# A nanobody against a Halieaceae hydrogenase expression/formation protein

## The starting interface

The design is a nanobody (VHH) modelled against a hydrogenase expression/formation protein from Halieaceae, possibly a single domain of it. All structures and outcomes here reflect how a computational prediction sees the interface, and none is a laboratory measurement.

Target: MIELEESMAEESVAITDMLGCGLLQLAADDDIDTISRAEGFKVLFFSGGKSRRSDAHDVAVALREILKDYRGRVRALLVPGDDNPELSARYRVLATPSLVLLKDDAILEVIPRVRDWADYAGAFQRYLGKPGVAGTETN

Starting nanobody: DVQLQESGGGLVQAGGSLRLSCAASGSILSFLIMGWWRQAPGKEREFVARISKGGETKLADSVKGRFTISIDSAENTLALQMNRLKPEDTAVYYCFATDVYKYWGQGTQVTVSS

Folding the sequences together gives this model.
């Protein structure tokens, strides 16, 4: 019971925390193609509508921890709603929530629905290497 | 639940002006982005203008210099001032707003006669 209530509240809090601290930027539909083709590594978070809020929260919690581990190396964008089927098709999004991993002008991978944390961590490590904040030394 | 309602549409001669308003059922200041899209018969929905919570605006190239978007926090409304209207501006105009979700109004008809 408490975990369910915190999960529903954290769905709102996880996304709003990321937006508030700059880990995640809201993407306007008219800008998405321009941003997705920009140089560097991007993640598009297709969060879906209100019917997906619990699943979107679970993905957001995982994404928040991933983005902290890769701070300065990934540009993350929130694509809210599920009311633009042409946009979803362009990014190969068949279900929401989904993460779309991009490098420069190419889609690397689409991660549909809620996954285990290891799946997210593995995907990011596959394309970005070991976790670490930009400018941080590792041994 | 958030509801958006447009008003101010109508028939106007080319060269004329209209002001569209969008009222929100909740505080308009709670949204991160608000704006307008439009759809002419048989065409895809087209971006018109948006304004962010911080006040940054963007307008489509086709309306730059003619349209102005603003927020009236006292009236809790989003406005679109449309000047020097052209027949090509004829469309249903939809208000939208985004927080962590996206919301759309039902649309208001704007018709510009030549």
């Amino acid at each position: 019971m408490i975990e369910l209530e915190e999960s529903m509240a954290e769905e709102s809090v996880a996304i709003t925390d990321m937006l508030g601290c700059g880990l995640l930027q809201l993407a306007a539909d008219d800008d998405i193609d321009t941003i997705s083709r920009a140089e560097g590594f991007k993640v598009l978070f297709f969060s879906g509508g209100k019917s997906r809020r619990s699943d979107a929260h679970d993905v957001a919690v995982a994404l928040r921890e991933i983005l902290k581990d890769y701070r300065g190396r990934v540009r993350a964008l929130l694509v809210p709603g599920d009311d633009n089927p042409e946009l979803s098709a362009r990014y190969r999004v068949l279900a929401t929530p989904s993460l779309v991993l991009l490098k420069d002008d190419a889609i690397l991978e689409v991660i549909p629905r809620v996954r285990d944390w290891a799946d997210y961590a593995g995907a990011f490590q596959r394309y970005l290497g070991k976790p670490g904040v930009a400018g941080t030394e590792t041994n | 639940d958030v509801q958006l309602q447009e008003s101010g549409g109508g028939l106007v001669q080319a060269g004329g002006s209209l002001r569209l308003s969008c009222a929100a059922s909740g505080s308009i200041l709670s949204f991160l982005i608000m704006g307008w899209w439009r759809q002419a018969p048989g065409k895809e929905r087209e971006f018109v203008a948006r304004i962010s919570k911080g006040g940054e605006t963007k307008l489509a190239d086709s309306v730059k210099g003619r349209f102005t978007i603003s927020i009236d926090s006292a009236e809790n409304t989003l406005a679109l001032q449309m000047n020097r209207l052209k027949p090509e501006d004829t469309a249903v105009y939809y208000c939208f707003a985004t927080d962590v979700y996206k919301y759309w109004g039902q649309g208001t008809q704007v018709t510009v006669s030549s």

Residues are numbered sequentially along each chain, not by an antibody scheme.

The nanobody sits across a largely loop-built surface. From CDR1, L32 and I33 rest on target L26. From CDR2, R50 and K58 form salt bridges with target D30 and D31, while framework residues W37 and F47 lie against the same acidic loop. CDR3 spreads more widely: T98 touches target L26 and P80, V100 meets helical I15, Y101 and Y103 lie against the loop bearing target K50, and K102 pairs with target D29 and D83. The nanobody's D1 also pairs with target K50.

Each variant is built from the best design so far, the parent sequence, and compared with it.

## CDR1 and CDR3 at the target's loops

The first replacement is I33L, at a CDR1 isoleucine that rests on target L26. The predicted effect is positive, and this variant becomes the parent sequence. Leucine keeps the L26 contact and adds target A28. It has the same volume as isoleucine but branches farther from the backbone, which probably lets it cover more of this nonpolar patch.

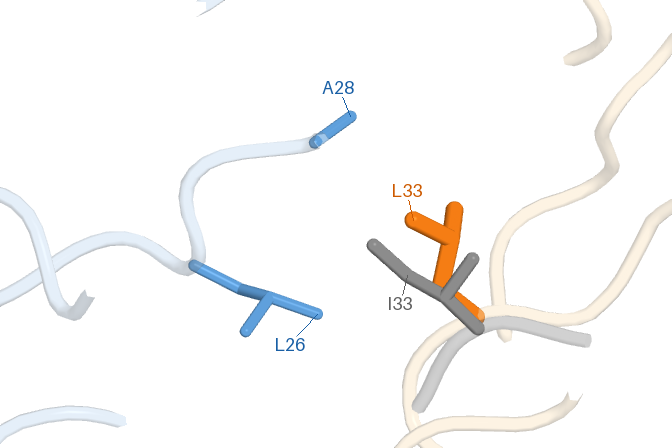
I33L beside target L26 and A28, with the old side chain in gray, the new one in orange and target residues in blue. Here and below, any dashes link polar atoms that lie close in one sampled model; the text goes by what most predictions agree on, which may be fewer bonds.

L33V/V100P changes that leucine together with the CDR3 valine that, in the parent, touches target E11 and I15. The modelled interface deteriorates sharply, and no reliable pose emerges. Valine shortens the reach at 33, while proline constrains CDR3 and removes a backbone NH. This variant cannot separate the two possible causes.

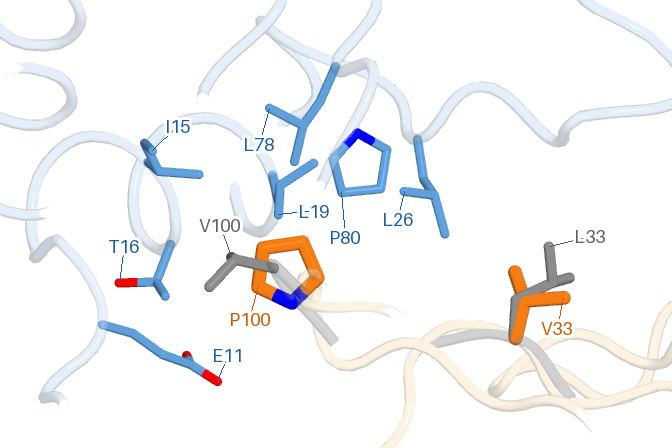
L33V/V100P laid onto the parent's pose, near target E11, I15, L26 and P80.

In L33R/K102R, arginines replace both the leucine on target L26 and A28 and the CDR3 lysine that bridges target D29 and D83. The predicted effect is strongly negative, with the nanobody's placement left uncertain. K102R preserves a charge whereas L33R brings one to a nonpolar patch, so chemistry casts more suspicion on the latter, without settling the matter.

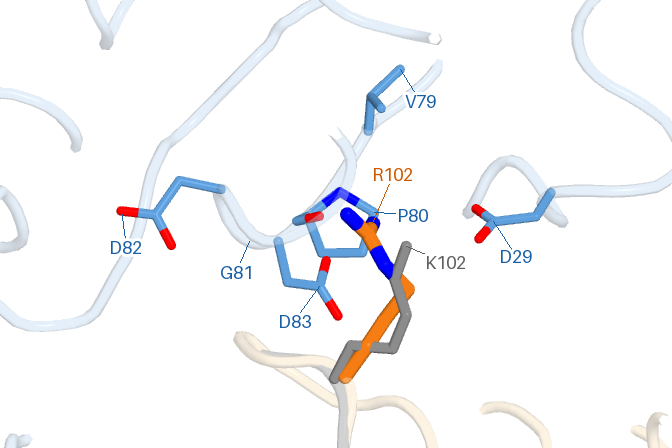
K102R, from L33R/K102R, laid onto the parent's pose near target D29, P80 and D83.

Y101V replaces the CDR3 tyrosine lying against target G49 and K50. Here the modelled interface deteriorates badly and has no dependable arrangement. A glycine exposes flat backbone and a lysine offers a long aliphatic stem, both good surfaces for an aromatic ring. Valine is probably too small to span them.

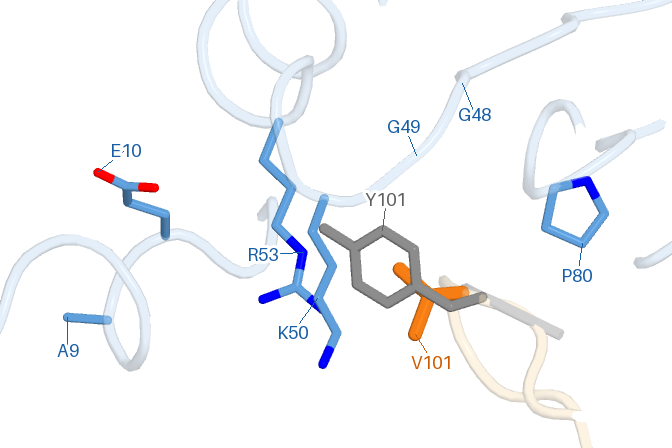
Y101V near target G48, G49, K50 and R53.

D99E/Y101L puts leucine in place of the same tyrosine and lengthens a CDR3 aspartate that sits near the like-charged target E11. The predicted effect is again very negative, and the complex cannot be placed with confidence. Leucine lacks the flat ring, and glutamate retains the unfavorable charge, so either could contribute.

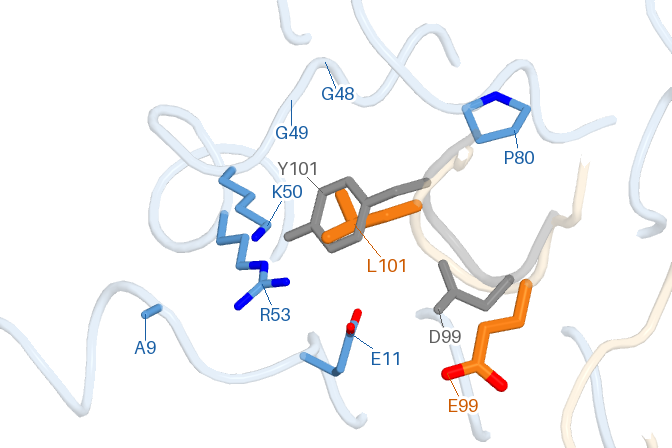
D99E/Y101L near target E11, G49, K50 and R53.

## CDR2 and the flank of CDR1

K58N replaces the CDR2 lysine that pairs with target D30 and D31. The modelled interface deteriorates severely, leaving no credible pose. Asparagine can form hydrogen bonds, but it is short and neutral, and these adjacent carboxylates seem to need a positive charge that can reach them.

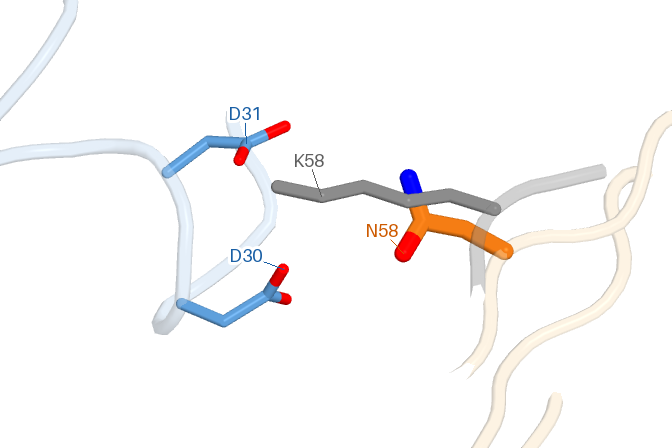
K58N beside target D30 and D31.

L29S puts a small polar residue at a CDR1 position with no consistent target contact. The predicted effect is essentially neutral, and the parent sequence is retained. Serine makes no regular contact either, presumably because this position lies outside the contact surface.

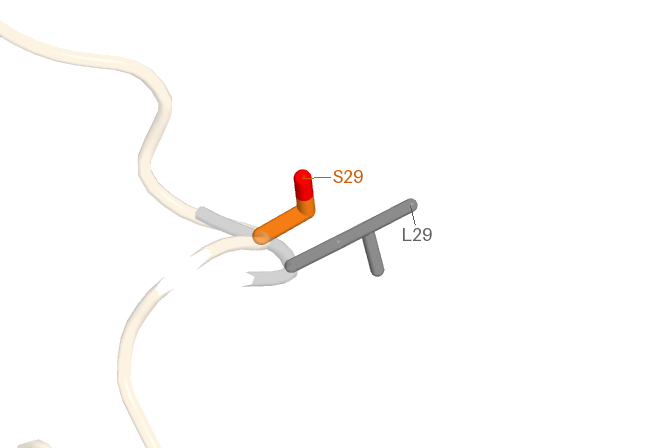
L29S, with no target residue close enough to be drawn.

The nanobody's R50 lies against target A28 and D30 and forms salt bridges with D30 and D31. With R50Q, the predicted effect is strongly negative, and the model finds no convincing placement. Glutamine keeps some length and polarity but loses the charged guanidinium group, which probably anchors CDR2 to the acidic loop.

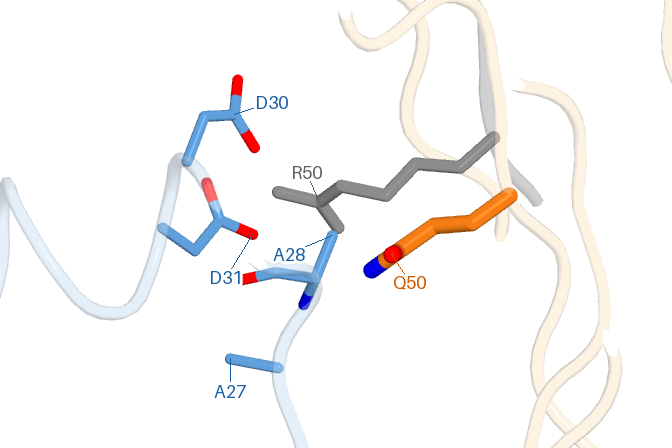
R50Q beside target A27, A28, D30 and D31.

L32M/K58A alters a CDR1 leucine resting on target L26 and, once more, the lysine paired with target D30 and D31. The modelled interface deteriorates greatly, with no trustworthy pose. Given K58N, losing the lysine could be explanation enough, so the effect of methionine at 32 remains unknown.

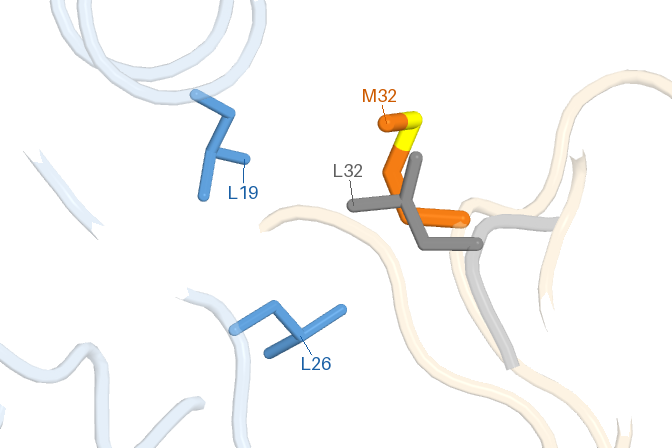
L32M, from L32M/K58A, near target L19 and L26.

## Around target K50, D30 and L26

Y103K replaces a CDR3 tyrosine that only grazes target K50. The predicted effect is large and negative. The new lysine sits near the positive charge of target K50, the nanobody's K102 loses its salt bridge to target D83, and its D1 comes close to the similarly acidic target E10. Repulsion may be shifting the interface, which would explain how a marginal position can cost so much.

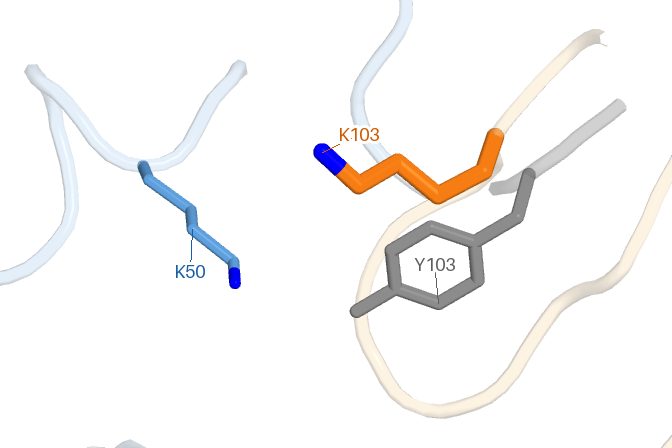
Y103K beside target K50.

Y101H tries a different ring in place of the tyrosine on target G49 and K50. The modelled interface deteriorates markedly, and the pose becomes unreliable. Histidine is aromatic, but smaller and more polar. Taken with the valine and leucine variants, this suggests that the site needs tyrosine's breadth and reach, perhaps including its hydroxyl.

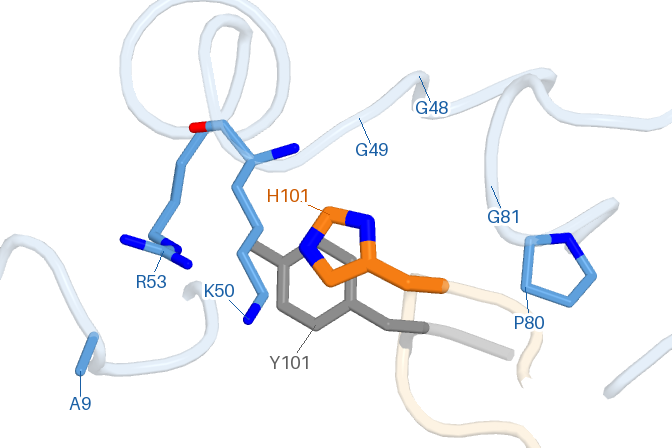
Y101H near target G48, G49, K50, R53 and P80.

R50K exchanges one basic residue for another where the nanobody meets target A28, D30 and D31. The predicted effect is heavily negative, with no well-defined complex. Charge alone is apparently insufficient. Arginine's broad, planar head can donate hydrogen bonds in several directions while lying against the loop, a geometry that lysine's single amino group cannot reproduce.

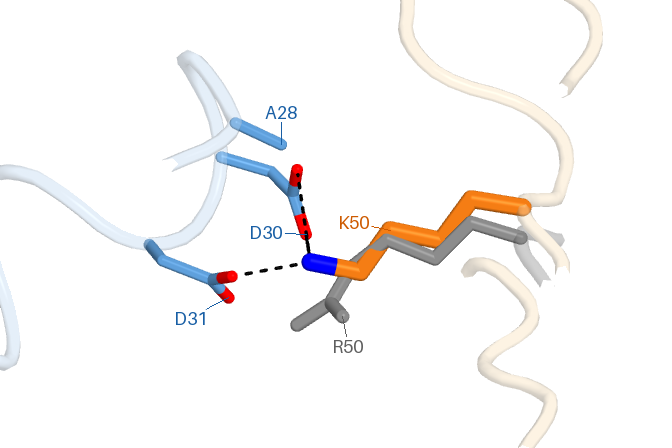
The nanobody's R50K replacement beside target A28, D30 and D31.

L33V now appears alone, shortening the leucine that touches target L26 and A28. The modelled interface deteriorates drastically and loses any dependable pose. Valine has one carbon fewer than leucine or isoleucine and probably leaves the patch underfilled. This replacement is sufficient to account for the L33V/V100P result, so the proline's own effect stays unresolved.

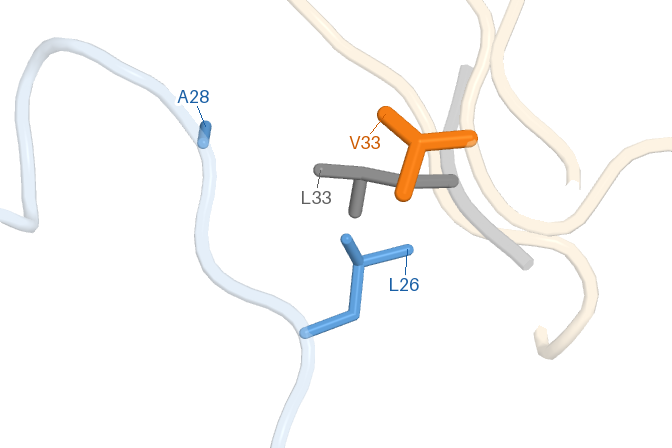
L33V beside target L26 and A28.

Next door, L32V shortens the other CDR1 leucine on target L26. The predicted effect is strongly negative. Valine still touches L26, although framework W37 loses its contact with target D30. A shorter, beta-branched residue may change how the nanobody seats itself, but these modest contact changes do not fully explain so large a loss.

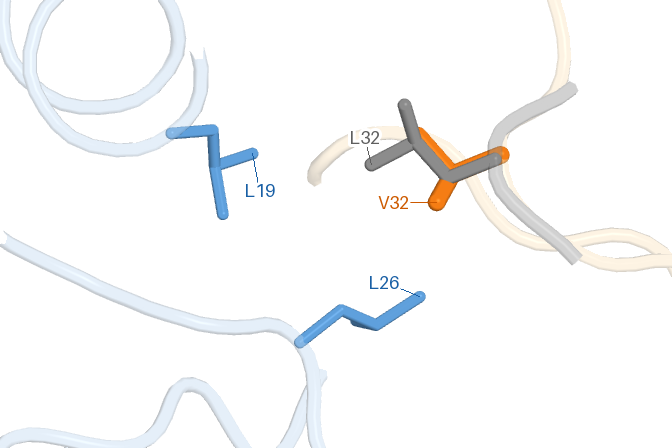
L32V near target L19 and L26.

## The CDR3 footprint and the acidic loop

V100N/K102D changes the valine on target E11 and I15 and the lysine paired with target D29 and D83. The modelled interface deteriorates steeply, and the nanobody has no secure placement. Aspartate would face two carboxylates, a likely source of repulsion, while asparagine would put a polar amide against I15. Their separate costs cannot be assigned.

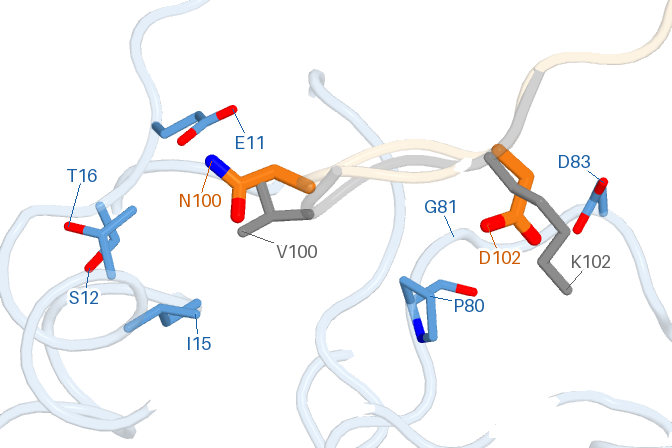
V100N/K102D laid onto the parent's pose, near target E11, I15, P80 and D83.

R50A trims the CDR2 arginine on target A28, D30 and D31 to a methyl group. The predicted effect is very negative, again without a reliable pose. Alanine can supply neither the salt bridges nor the same contact area. Together with glutamine and lysine, it points to a need for arginine's combination of charge and shape.

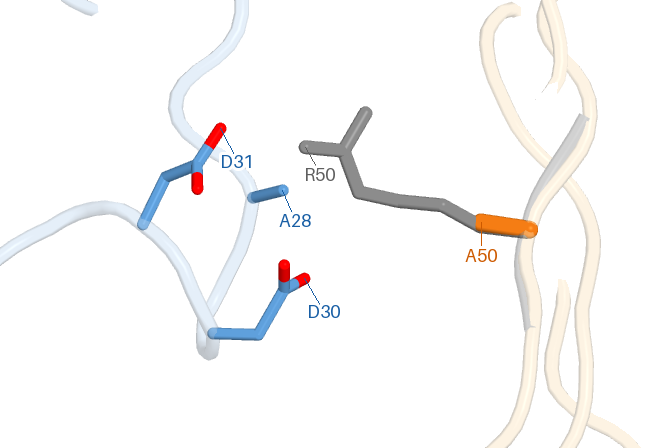
R50A laid onto the parent's pose, beside target A28, D30 and D31.

V100I adds one carbon to the CDR3 valine touching target E11 and I15. The modelled interface improves, and the replacement joins L33 in the parent sequence. Isoleucine keeps both contacts and also reaches target L78, on a strand. It appears to fill nonpolar space that valine leaves open.

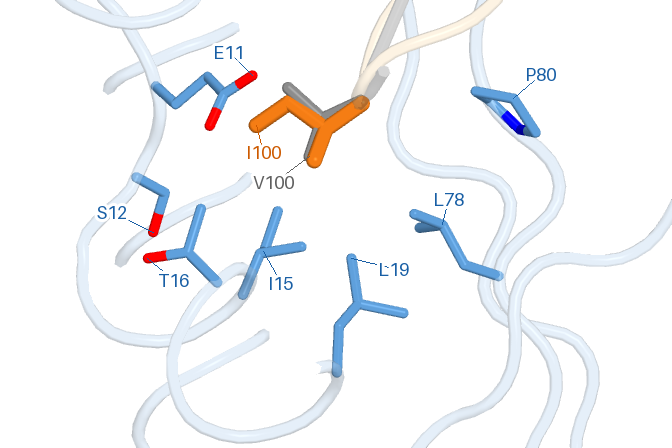
V100I near target E11, I15, L19, L78 and P80.

I100L/K102R changes that isoleucine, which contacts target E11, I15 and L78, along with the lysine bridging target D29 and D83. The predicted effect is positive, and both replacements are kept. L100 retains E11 and I15, gives up L78, and forms a backbone-to-backbone hydrogen bond with target G81. R102 preserves both salt bridges, lies against target D29, P80 and D83, and hydrogen-bonds to the P80 backbone. Nearby, the nanobody's Y101 gains contact and a hydrogen bond with target E11, while Y103 leaves target K50.

CDR3 seems to settle into a better hydrogen-bonded arrangement, although neither replacement can take the credit alone. Arginine's fit at 102 here also makes L33R the likelier cause of the earlier L33R/K102R result.

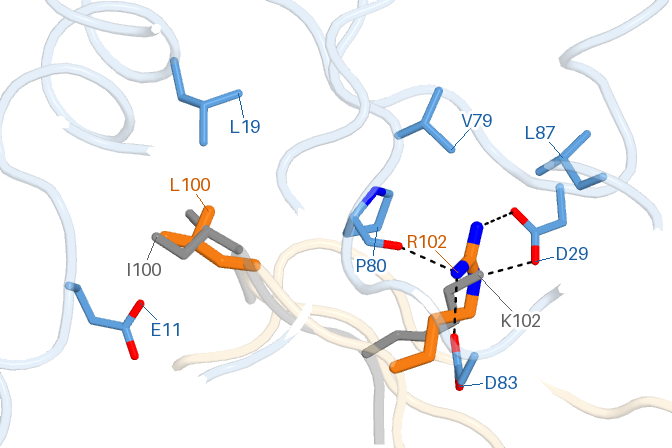
I100L/K102R near target E11, L19, D29, P80 and D83.

## The complete interface

This last variant is the best of the run, differing from the start by I33L/V100L/K102R. Its modelled interface is greatly improved over the starting one, though the prediction is only moderately confident and real binding is unknown.

Final nanobody: DVQLQESGGGLVQAGGSLRLSCAASGSILSFLLMGWWRQAPGKEREFVARISKGGETKLADSVKGRFTISIDSAENTLALQMNRLKPEDTAVYYCFATDLYRYWGQGTQVTVSS

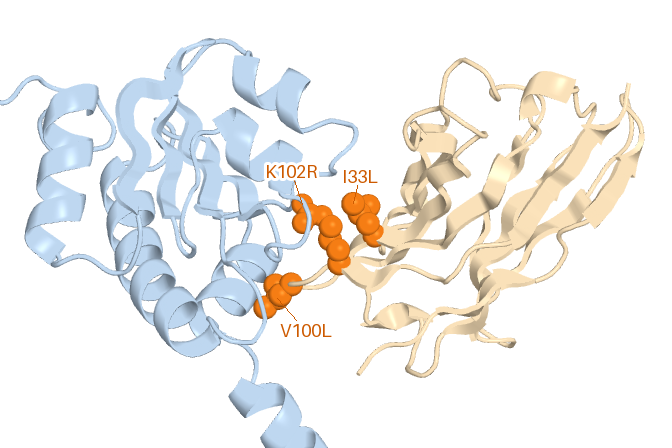
The final complex, with the target in pale blue, the nanobody in pale orange and side chains that differ from the start as orange spheres.

Against this target, the predictions favor basic residues at the acidic loop, with well-fitted nonpolar residues alongside. Target D30 and D31 call for arginine at nanobody position 50, where even lysine falls short, and a long positive side chain such as lysine at 58. Target D29 and D83 call for a basic residue at 102, with arginine also reaching the P80 backbone in the best design.

The patch around target L26 and A28 favors leucines at nanobody positions 32 and 33. Beside target I15, position 100 prefers an aliphatic residue larger than valine: isoleucine, or leucine in combination with R102. Tyrosine is the favored residue at 101, where it spans target E11, G49 and K50.

The predictions argue against shortening the nanobody's 32 or 33 to valine, neutralizing 50 or 58, shrinking the ring at 101, or placing lysine at 103 beside target K50. A charge at 33 or an acid at 102 also looks unfavorable, though that evidence comes only from paired replacements. Position 29, away from the target, accepts serine with little predicted change.